Side-chain recognition between an antibody Fv and a Streptomyces hydroxymyristoyl-ACP dehydratase

The target, hydroxymyristoyl-ACP dehydratase from Streptomyces: MSAASPLGATELIRSGPSGAATAFDVPDDDPSIAGHYPGFNLMPGVYLVEAVDRTVRQWAGPGNEVELAALDRCRFHSPVHPGERVFADVSVERSASGLLCSAAVVTNRGRVADIRLRYRRKESP

The starting antibody Fv, heavy and light variable domains: VH: QVQLQQSGPELVKPGASVKMSCKASGYTFTDALIGWVKQRTGQGLEWIGEINPYNGGIYYNEKFKDKATLTADKSSNTAYMQLSSLTSEDSAVYFCARVSYPPPYSMDYWGQGTTVTVSS VL: DIELTQSPASLSASVGETVTITCRASGNVVEYLAWYQQKQGKSPQLLVYKASNLADGVPSRFSGSGSGTQYSLKINSLQPEDFGSYYCQHVFYILPLTFGGGTKLEIK

In silico complex, binder last:
Amino acid sequence: MSAASPLGATELIRSGPSGAATAFDVPDDDPSIAGHYPGFNLMPGVYLVEAVDRTVRQWAGPGNEVELAALDRCRFHSPVHPGERVFADVSVERSASGLLCSAAVVTNRGRVADIRLRYRRKESP
Amino acid sequence: QVQLQQSGPELVKPGASVKMSCKASGYTFTDALIGWVKQRTGQGLEWIGEINPYNGGIYYNEKFKDKATLTADKSSNTAYMQLSSLTSEDSAVYFCARVSYPPPYSMDYWGQGTTVTVSS
Amino acid sequence: DIELTQSPASLSASVGETVTITCRASGNVVEYLAWYQQKQGKSPQLLVYKASNLADGVPSRFSGSGSGTQYSLKINSLQPEDFGSYYCQHVFYILPLTFGGGTKLEIK
């Protein structure tokens, strides 16, 4: 997670033993910050993957740290615009080696991405 | 064989409080949410809120946040709703329901309802 | 808040007819929509989840469809046990969750 990320704070909507749903506000484009914010070079895929990753980590919680091992699938259907609210709906499947996480990313315009992440357990020292 | 068994009917006076229960069986209580729904006689359904027994998280419909209090007891597999400062507008059947999880978040099993009658 | 408007409010039909009930949302619910049947004096029962999937044990004469803001429940070959009230509910992430006003289906 980057301090330069345009995503707002993680807002937990629902959580359970097999996943979580969260929301993120995407700030409006500000002309005084132009050039670095998504108003000109939208990289919605990067931010959508970050939203899913934050959701997995929020779900896992303290003491259950995981490491992102692979981006198994990214299918992007439309970009996310400044000022929108993004919802990440993540389902978690446990495996012997870690987690398989499948996510739908949506806005009030519809489904904007399908993302699948693979995590391995972080062996804490 | 999922079951949600709700407590029996309540006849109460205005201004009082009532606490009803919803005992879950047939699944792991912390694997799903419990939602609460109000239905006045001859009327539609209103969502009151839901509680996550796994982490204690609660979401209220703003309309009910000063009326209803949701709790859950993992040791007894029971969710509770307390209604306070009762008026005649609170006379209704109150349902609990399991909210399916993971998605699609639908209310897939319902309790039989607890009837609350507030007599003037 | 997302409001759900069901149409019609009431409907009379004969056994064997096909009926369609609609649910219009004030905002896009992205197919996060459920349908419930409630018979007189009973608890609601889940019929359809995620707009188009039948819940376990629901007869195949029921079907749900729709996307965006427009959703429908269709009952083919209406049976006597199908009379009662029907409600849509959005389960999208904009809280509060809301139900439609209901459709009362009466058998002629």

The site consists of strand residues and adjoining loops, chiefly in the target's Leu12 to Ala21 stretch, around Phe87 and Asp89, and from Val106 to Arg111. At the start, heavy-chain Glu50 forms a salt bridge with target Arg14, while heavy-chain Asn52, Tyr59 and Tyr101 hydrogen-bond to the nearby target backbone. Tyrosines from both antibody chains hydrogen-bond to target Asp89, and light-chain Phe92 and Tyr93 rest on target Phe87 and Val106.

All structures and outcomes here are computed rather than measured, each effect coming from a comparison of predicted interfaces. Residues are numbered sequentially along each chain. Every design is made from the best one so far, called the working design, and compared with it.

1. The first design has isoleucine in place of both heavy-chain Leu33 and Tyr101, phenylalanine in place of heavy-chain Tyr105, and histidine in place of light-chain Leu97. Both leucines lie at the edge of target Arg14. Tyr101 hydrogen-bonds to the target backbone at Gly19 and Ala20, and Tyr105 to target Asp89. The prediction is a far worse binder, and the starting design is kept. No reliable pose emerges. Losing the tyrosine hydroxyls may contribute, but the swaps cannot be judged separately.

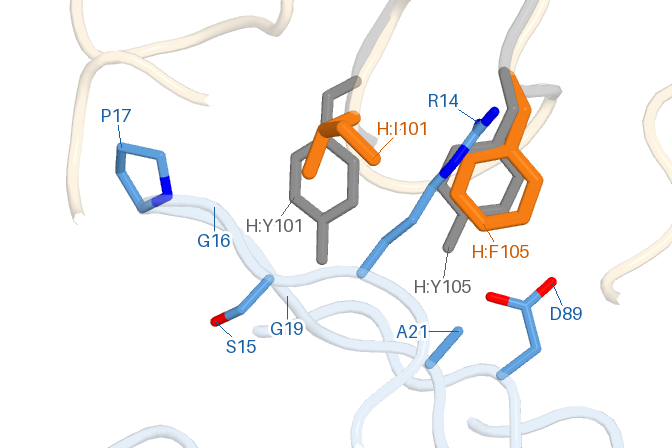
Isoleucine in place of heavy-chain Tyr101 and phenylalanine in place of heavy-chain Tyr105 near target Arg14, Gly19 and Asp89, with old side chains gray, new ones orange and target residues blue. Each close-up shows one of several predicted models, with close polar atoms joined by dashes; the text follows the consensus of the predictions, so the two can differ.

2. Phenylalanine in place of heavy-chain Tyr101 removes only a hydroxyl. The tyrosine lies on target Ser15, Gly16 and Gly19 and bonds to the backbone of Gly19 and Ala20. With this swap predicted binding worsens, so the tyrosine stays. The new ring covers target Ser15, Gly16, Ser18, Gly19 and Ala20 but makes no hydrogen bond. In this setting, broader packing apparently does not repay the lost bonds to the backbone.

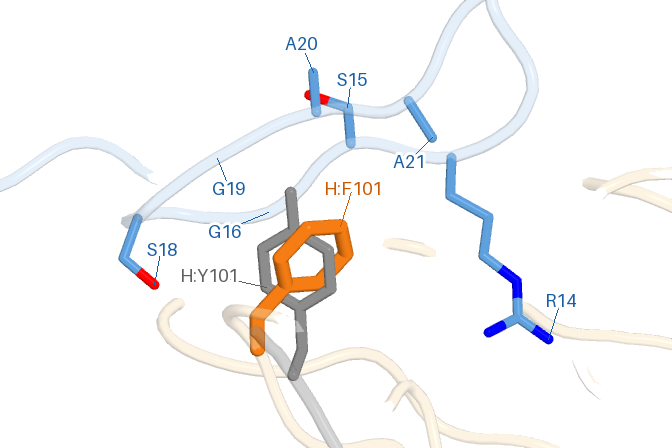
Phenylalanine in place of heavy-chain Tyr101, beside target Ser15, Gly16, Gly19 and Ala20.

3. The heavy chain takes methionine in place of Asn52 and valine in place of Tyr101, and the light chain takes arginine in place of Tyr32 and glutamate in place of Tyr93. The old heavy-chain residues bond to the target backbone, and both light-chain tyrosines bond to target Asp89. This variant is predicted to bind far worse and is set aside. It cannot be placed on the target with confidence. Plausibly too many polar contacts go at once, and the glutamate may also be repelled by Asp89.

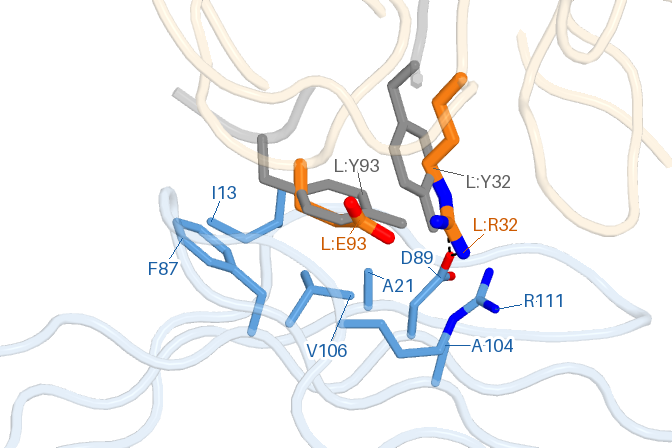
Glutamate in place of light-chain Tyr93 and arginine in place of light-chain Tyr32, with target Phe87, Asp89, Val106 and Arg111.

4. Aspartate in place of heavy-chain Glu50 shortens the acid that pairs with target Arg14. Introducing it leaves predicted affinity about the same, and glutamate is retained. The aspartate still makes the salt bridge, which suggests that the long, flexible arginine can accommodate either reach.

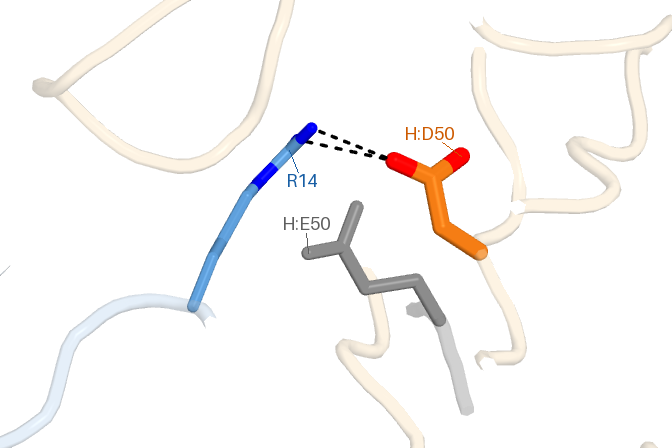
Aspartate in place of heavy-chain Glu50, with target Arg14.

5. Asparagine goes in place of heavy-chain Leu33, which only grazes target Arg14 and Ser15. Compared with the working design, this one shows a gain in predicted affinity, and the swap is carried forward. Asn33 hydrogen-bonds to the backbone of target Ser15. The likely benefit is that a side chain of similar size now offers a polar partner to a peptide group, which leucine cannot do.

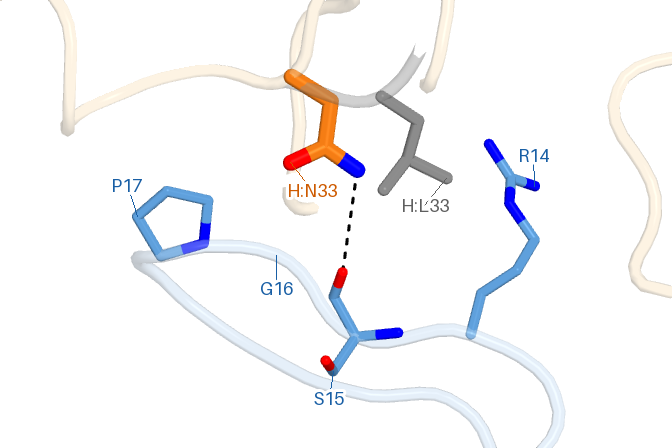
Asparagine in place of heavy-chain Leu33, with target Arg14 through Pro17.

6. Serine in place of heavy-chain Asp31 accompanies leucine in place of both light-chain Asn28 and Tyr32, and tryptophan in place of light-chain Tyr93. Asp31 brushes target Pro17, Asn28 bonds to the backbone of target Asn108, Tyr32 bonds to target Asp89, and Tyr93 rests on target Ala21 and Phe87. The result is probably a worse binder, as modelled, and is not kept. Leu28 lies against target Arg109, Trp93 covers target Phe87, Val106 and Thr107, and Ser31 and Leu32 make only faint contact. Elsewhere, heavy-chain Pro103 meets target Ser91 and light-chain Val30 leaves target Gly110. The lost hydrogen bonds to Asn108 and Asp89 may outweigh the new packing, although no swap is isolated.

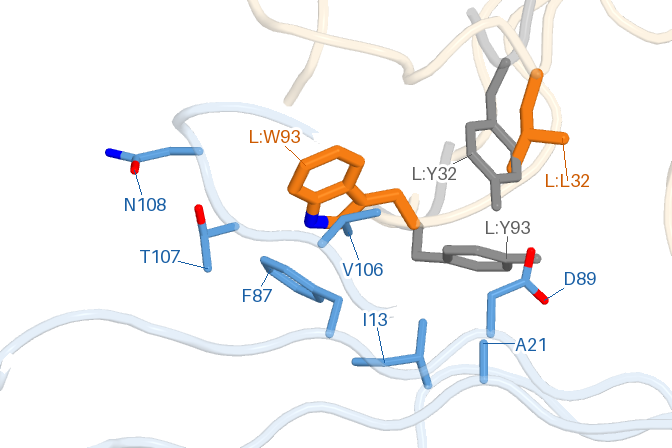
Tryptophan in place of light-chain Tyr93 and leucine in place of light-chain Tyr32, with target Phe87, Asp89, Val106 and Thr107.

7. Lysine in place of light-chain Leu97 alters a residue in marginal contact with target Arg14. The consequence is that predicted binding worsens greatly, and leucine stays. No dependable pose remains. The likely cause is a positive charge brought close to the arginine, showing how a position with little contact can still restrict the choice of side chain.

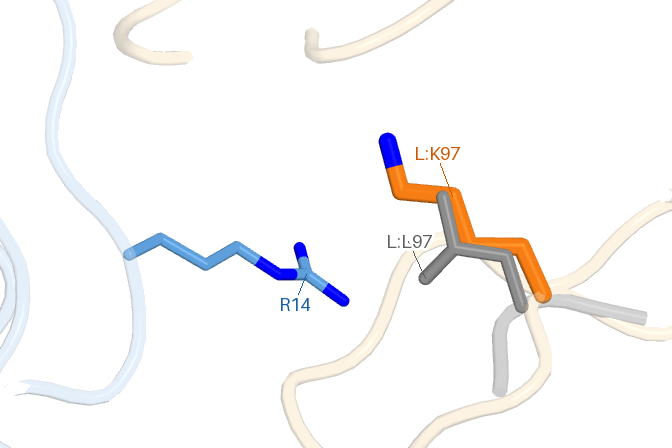
Lysine in place of light-chain Leu97, with target Arg14.

8. The heavy chain receives lysine in place of Tyr101 and histidine in place of Tyr105, and the light chain isoleucine in place of Leu95 and lysine in place of Leu97. In the working design, Tyr101 bonds to the target backbone at Ala20 and Ala21, and Tyr105 to target Asp89. Leu95 presses on target Arg14, which Leu97 just reaches. This variant is expected to bind far worse and is dropped. Its placement is uncertain. Lys97 alone gives a large predicted loss, so little can be concluded about its companions.

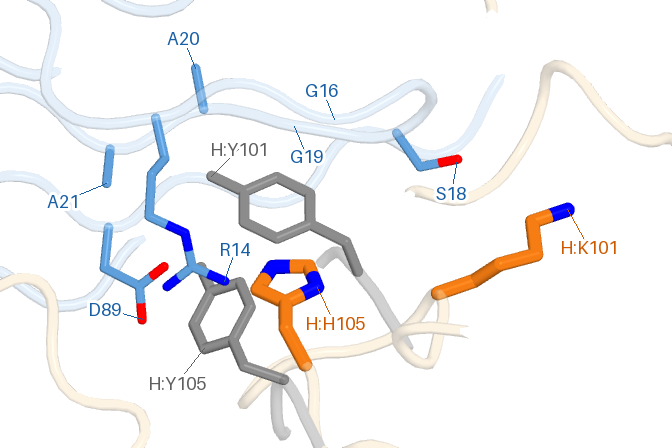
Lysine in place of heavy-chain Tyr101 and histidine in place of heavy-chain Tyr105, laid onto the earlier design's pose near target Arg14, Ala20, Ala21 and Asp89.

9. This design has tyrosine in place of heavy-chain Ala32, leucine in place of heavy-chain Glu50, arginine in place of light-chain Tyr32 and tyrosine in place of light-chain Val91. Glu50 pairs with target Arg14 and Tyr32 bonds to target Asp89, while Ala32 and Val91 skim target Pro17 and Arg14, respectively. Introducing these swaps sharply decreases predicted affinity, and none is kept. With no trustworthy pose the cause is conjecture, but removing the arginine's counter-charge and adding bulky rings could both contribute.

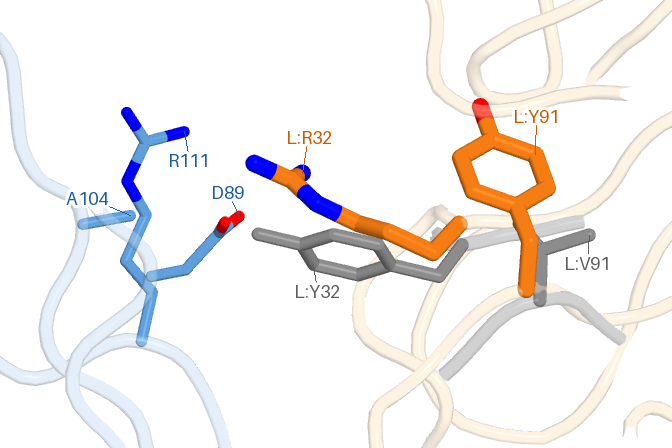
Arginine in place of light-chain Tyr32 and tyrosine in place of light-chain Val91, laid onto the earlier design's pose with target Asp89, Ala104 and Arg111.

10. Glutamate in place of light-chain Leu97 puts an acid where leucine lightly touches target Arg14. Relative to the working design, computed affinity shows essentially no change, so leucine remains. Glu97 forms a salt bridge with Arg14, and light-chain Tyr93 gains contact with target Val106. Since the arginine already pairs with heavy-chain Glu50, another acid may recover only the cost of shedding its water.

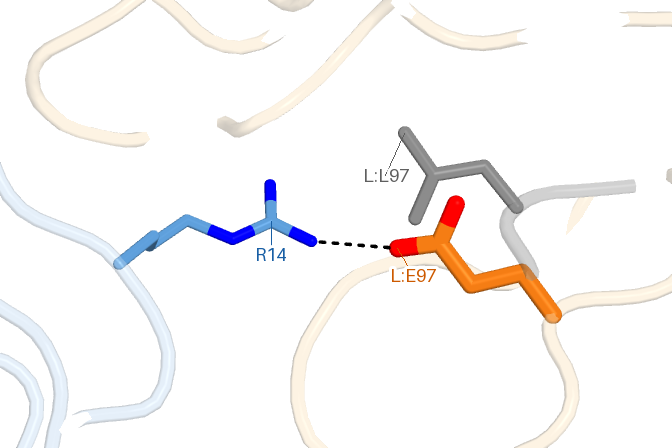
Glutamate in place of light-chain Leu97, with target Arg14.

11. Glutamate goes in place of heavy-chain Tyr54, which rests on target Pro17. The prediction is a better binder, and this becomes the working design. Glu54 keeps the proline contact and adds a salt bridge to target Arg94. Heavy-chain Tyr101 gains a hydrogen bond to target Arg14 while losing its packing against target Gly19, and light-chain Phe92 settles on target Phe87. The gain plausibly comes from engaging an arginine that had no partner in the antibody, though the other shifts may help.

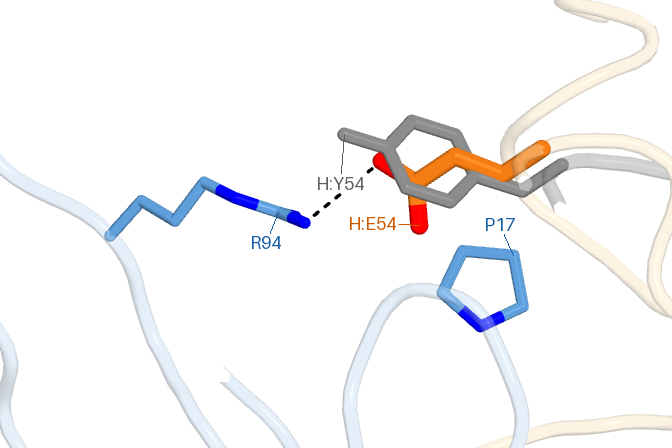
Glutamate in place of heavy-chain Tyr54, with target Pro17 and Arg94.

12. Serine in place of heavy-chain Ala32 is combined with light-chain swaps: arginine in place of Val30, phenylalanine in place of Val91 and tyrosine in place of Leu95. Ala32 grazes target Pro17, and Val30 lies on target Val106 and Gly110. Val91 bonds through its backbone to target Arg14, and Leu95 contacts target Ile13 and Arg14. Here modelled binding worsens greatly, and the working design stands. No clear binding mode is found. Every replacement is larger, so crowding is possible, as is repulsion between Arg30 and target Arg111.

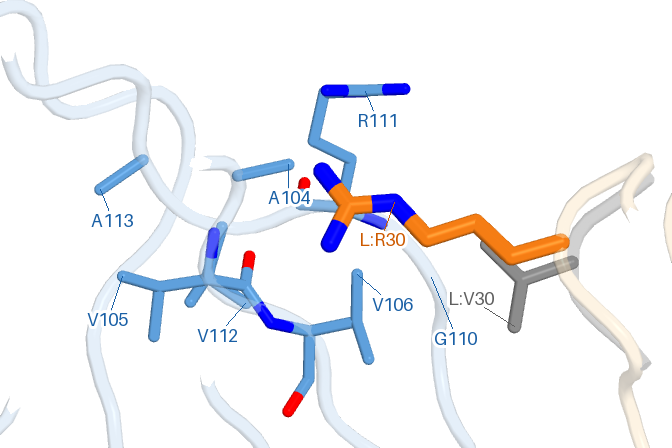
Arginine in place of light-chain Val30, laid onto the earlier design's pose near target Val106, Gly110 and Arg111.

13. The heavy chain takes leucine in place of Ala32, threonine in place of Pro102 and aspartate in place of Pro103, with tyrosine in place of light-chain Leu95. Pro102 sits against target Ser91, and Leu95 against target Ile13 and Arg14. Ala32 just reaches target Pro17, as Pro103 does target Asp89 and Ser91. This variant is predicted to bind far worse and is discarded. Its pose is unresolved. Losing both prolines may loosen their loop, and the new acid may repel Asp89, but neither idea is tested alone.

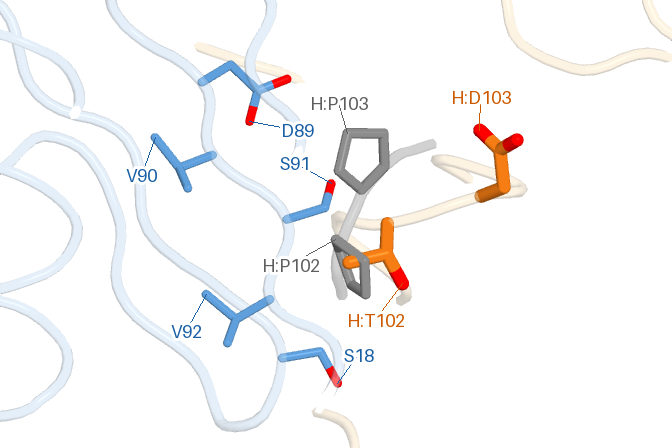
Threonine in place of heavy-chain Pro102 and aspartate in place of heavy-chain Pro103, with target Ser18, Asp89 and Ser91.

14. The heavy chain has phenylalanine in place of Tyr101 and lysine in place of Pro103, and the light chain leucine in place of Val91 and histidine in place of Tyr93. Tyr101 now lies on target Arg14 and Gly16 and hydrogen-bonds to Arg14, as does the backbone of Val91. Pro103 skims target Asp89 and Ser91, and Tyr93 rests on target Phe87. Introducing these swaps increases predicted affinity, and all are carried forward. Phe101 spreads over target Arg14, Ser15, Gly16, Ala20 and Ala21, and His93 over target Ala21, Phe87 and Asp89. Lys103 lies against target Ser91, Leu91 only brushes Arg14, and heavy-chain Pro102 gains target Gly19. Broader packing may explain the result, but no single swap can be credited. Phenylalanine may cost less than in design 2 because the tyrosine has already lost its bonds to the backbone around target Ala20, or the other swaps may compensate.

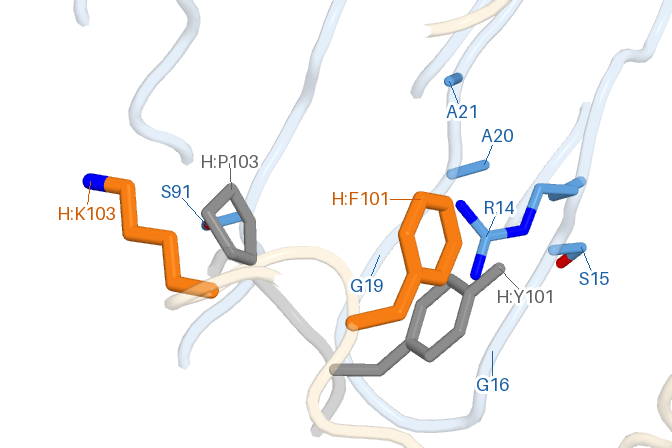
Phenylalanine in place of heavy-chain Tyr101 and lysine in place of heavy-chain Pro103, with target Arg14, Gly16, Ala20, Ala21 and Ser91.

15. Glycine in place of heavy-chain Pro102 removes a ring that touches target Ser18, Gly19, Val90 and Ser91. Against the working design, predicted affinity is about unchanged, and proline stays. Gly102 makes no lasting contact, but heavy-chain Phe101 gains a backbone hydrogen bond to target Ser18 and trades contact with target Ala21 for Gly19. A more flexible loop may thus make up for the lost packing.

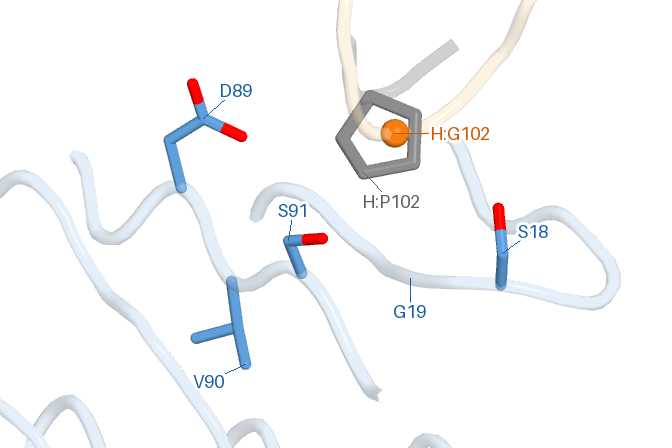
Glycine in place of heavy-chain Pro102, with target Ser18, Gly19, Val90 and Ser91.

16. Threonine goes in place of heavy-chain Ile58, which has no persistent contact with the target. The change is predicted to be about neutral, and isoleucine is kept. Threonine likewise stays clear of the target, which probably explains the indifference.

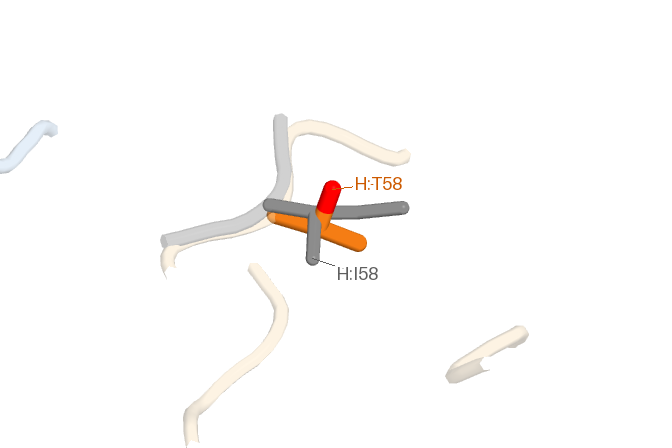
Threonine in place of heavy-chain Ile58, with no target residue near enough to be drawn.

The best design overall is design 14, which has a confidently modelled interface and is predicted to bind far better than the start. It carries heavy-chain Asn33, Glu54, Phe101 and Lys103 with light-chain Leu91 and His93.

Its sequence: VH: QVQLQQSGPELVKPGASVKMSCKASGYTFTDANIGWVKQRTGQGLEWIGEINPENGGIYYNEKFKDKATLTADKSSNTAYMQLSSLTSEDSAVYFCARVSFPKPYSMDYWGQGTTVTVSS VL: DIELTQSPASLSASVGETVTITCRASGNVVEYLAWYQQKQGKSPQLLVYKASNLADGVPSRFSGSGSGTQYSLKINSLQPEDFGSYYCQHLFHILPLTFGGGTKLEIK

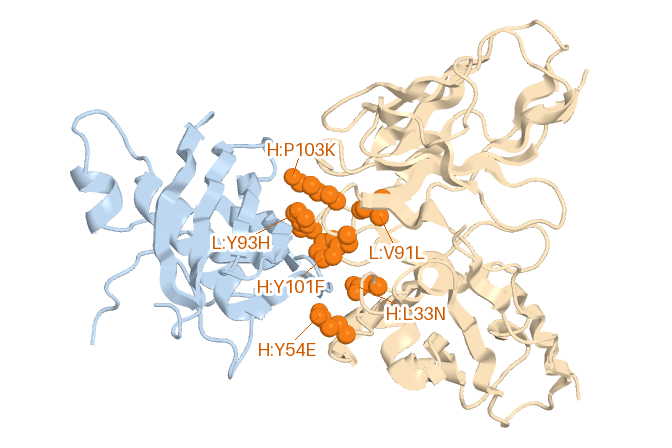
The whole final complex, with the target pale blue, the binder pale orange and the side chains that differ from the start as orange spheres.

The predictions favor acidic partners for the target's Arg14 and Arg94: glutamate or aspartate at heavy-chain position 50 for the former, and glutamate at heavy-chain position 54 for the latter. A further acid beside Arg14 adds no clear benefit. They also favor hydrogen bonding to the backbone of target Ser15, supplied by heavy-chain Asn33 alongside Asn52 and Tyr59. Heavy-chain Tyr105 and light-chain Tyr32 provide hydroxyls for target Asp89, although neither is tested alone.

Around these polar contacts, the favored design sets an aromatic ring at heavy-chain position 101 against the target's Arg14 to Ala21 stretch, light-chain Phe92 and His93 against target Phe87, and light-chain Leu95 and Leu97 against target Arg14. The clearest thing to avoid is a positive charge at light-chain position 97. The predictions also discourage removing a hydroxyl while it bonds to the backbone around target Ala20 and, less specifically, combinations that strip polar partners from target Arg14 or Asp89 or put bulky rings at light-chain positions 91 and 95.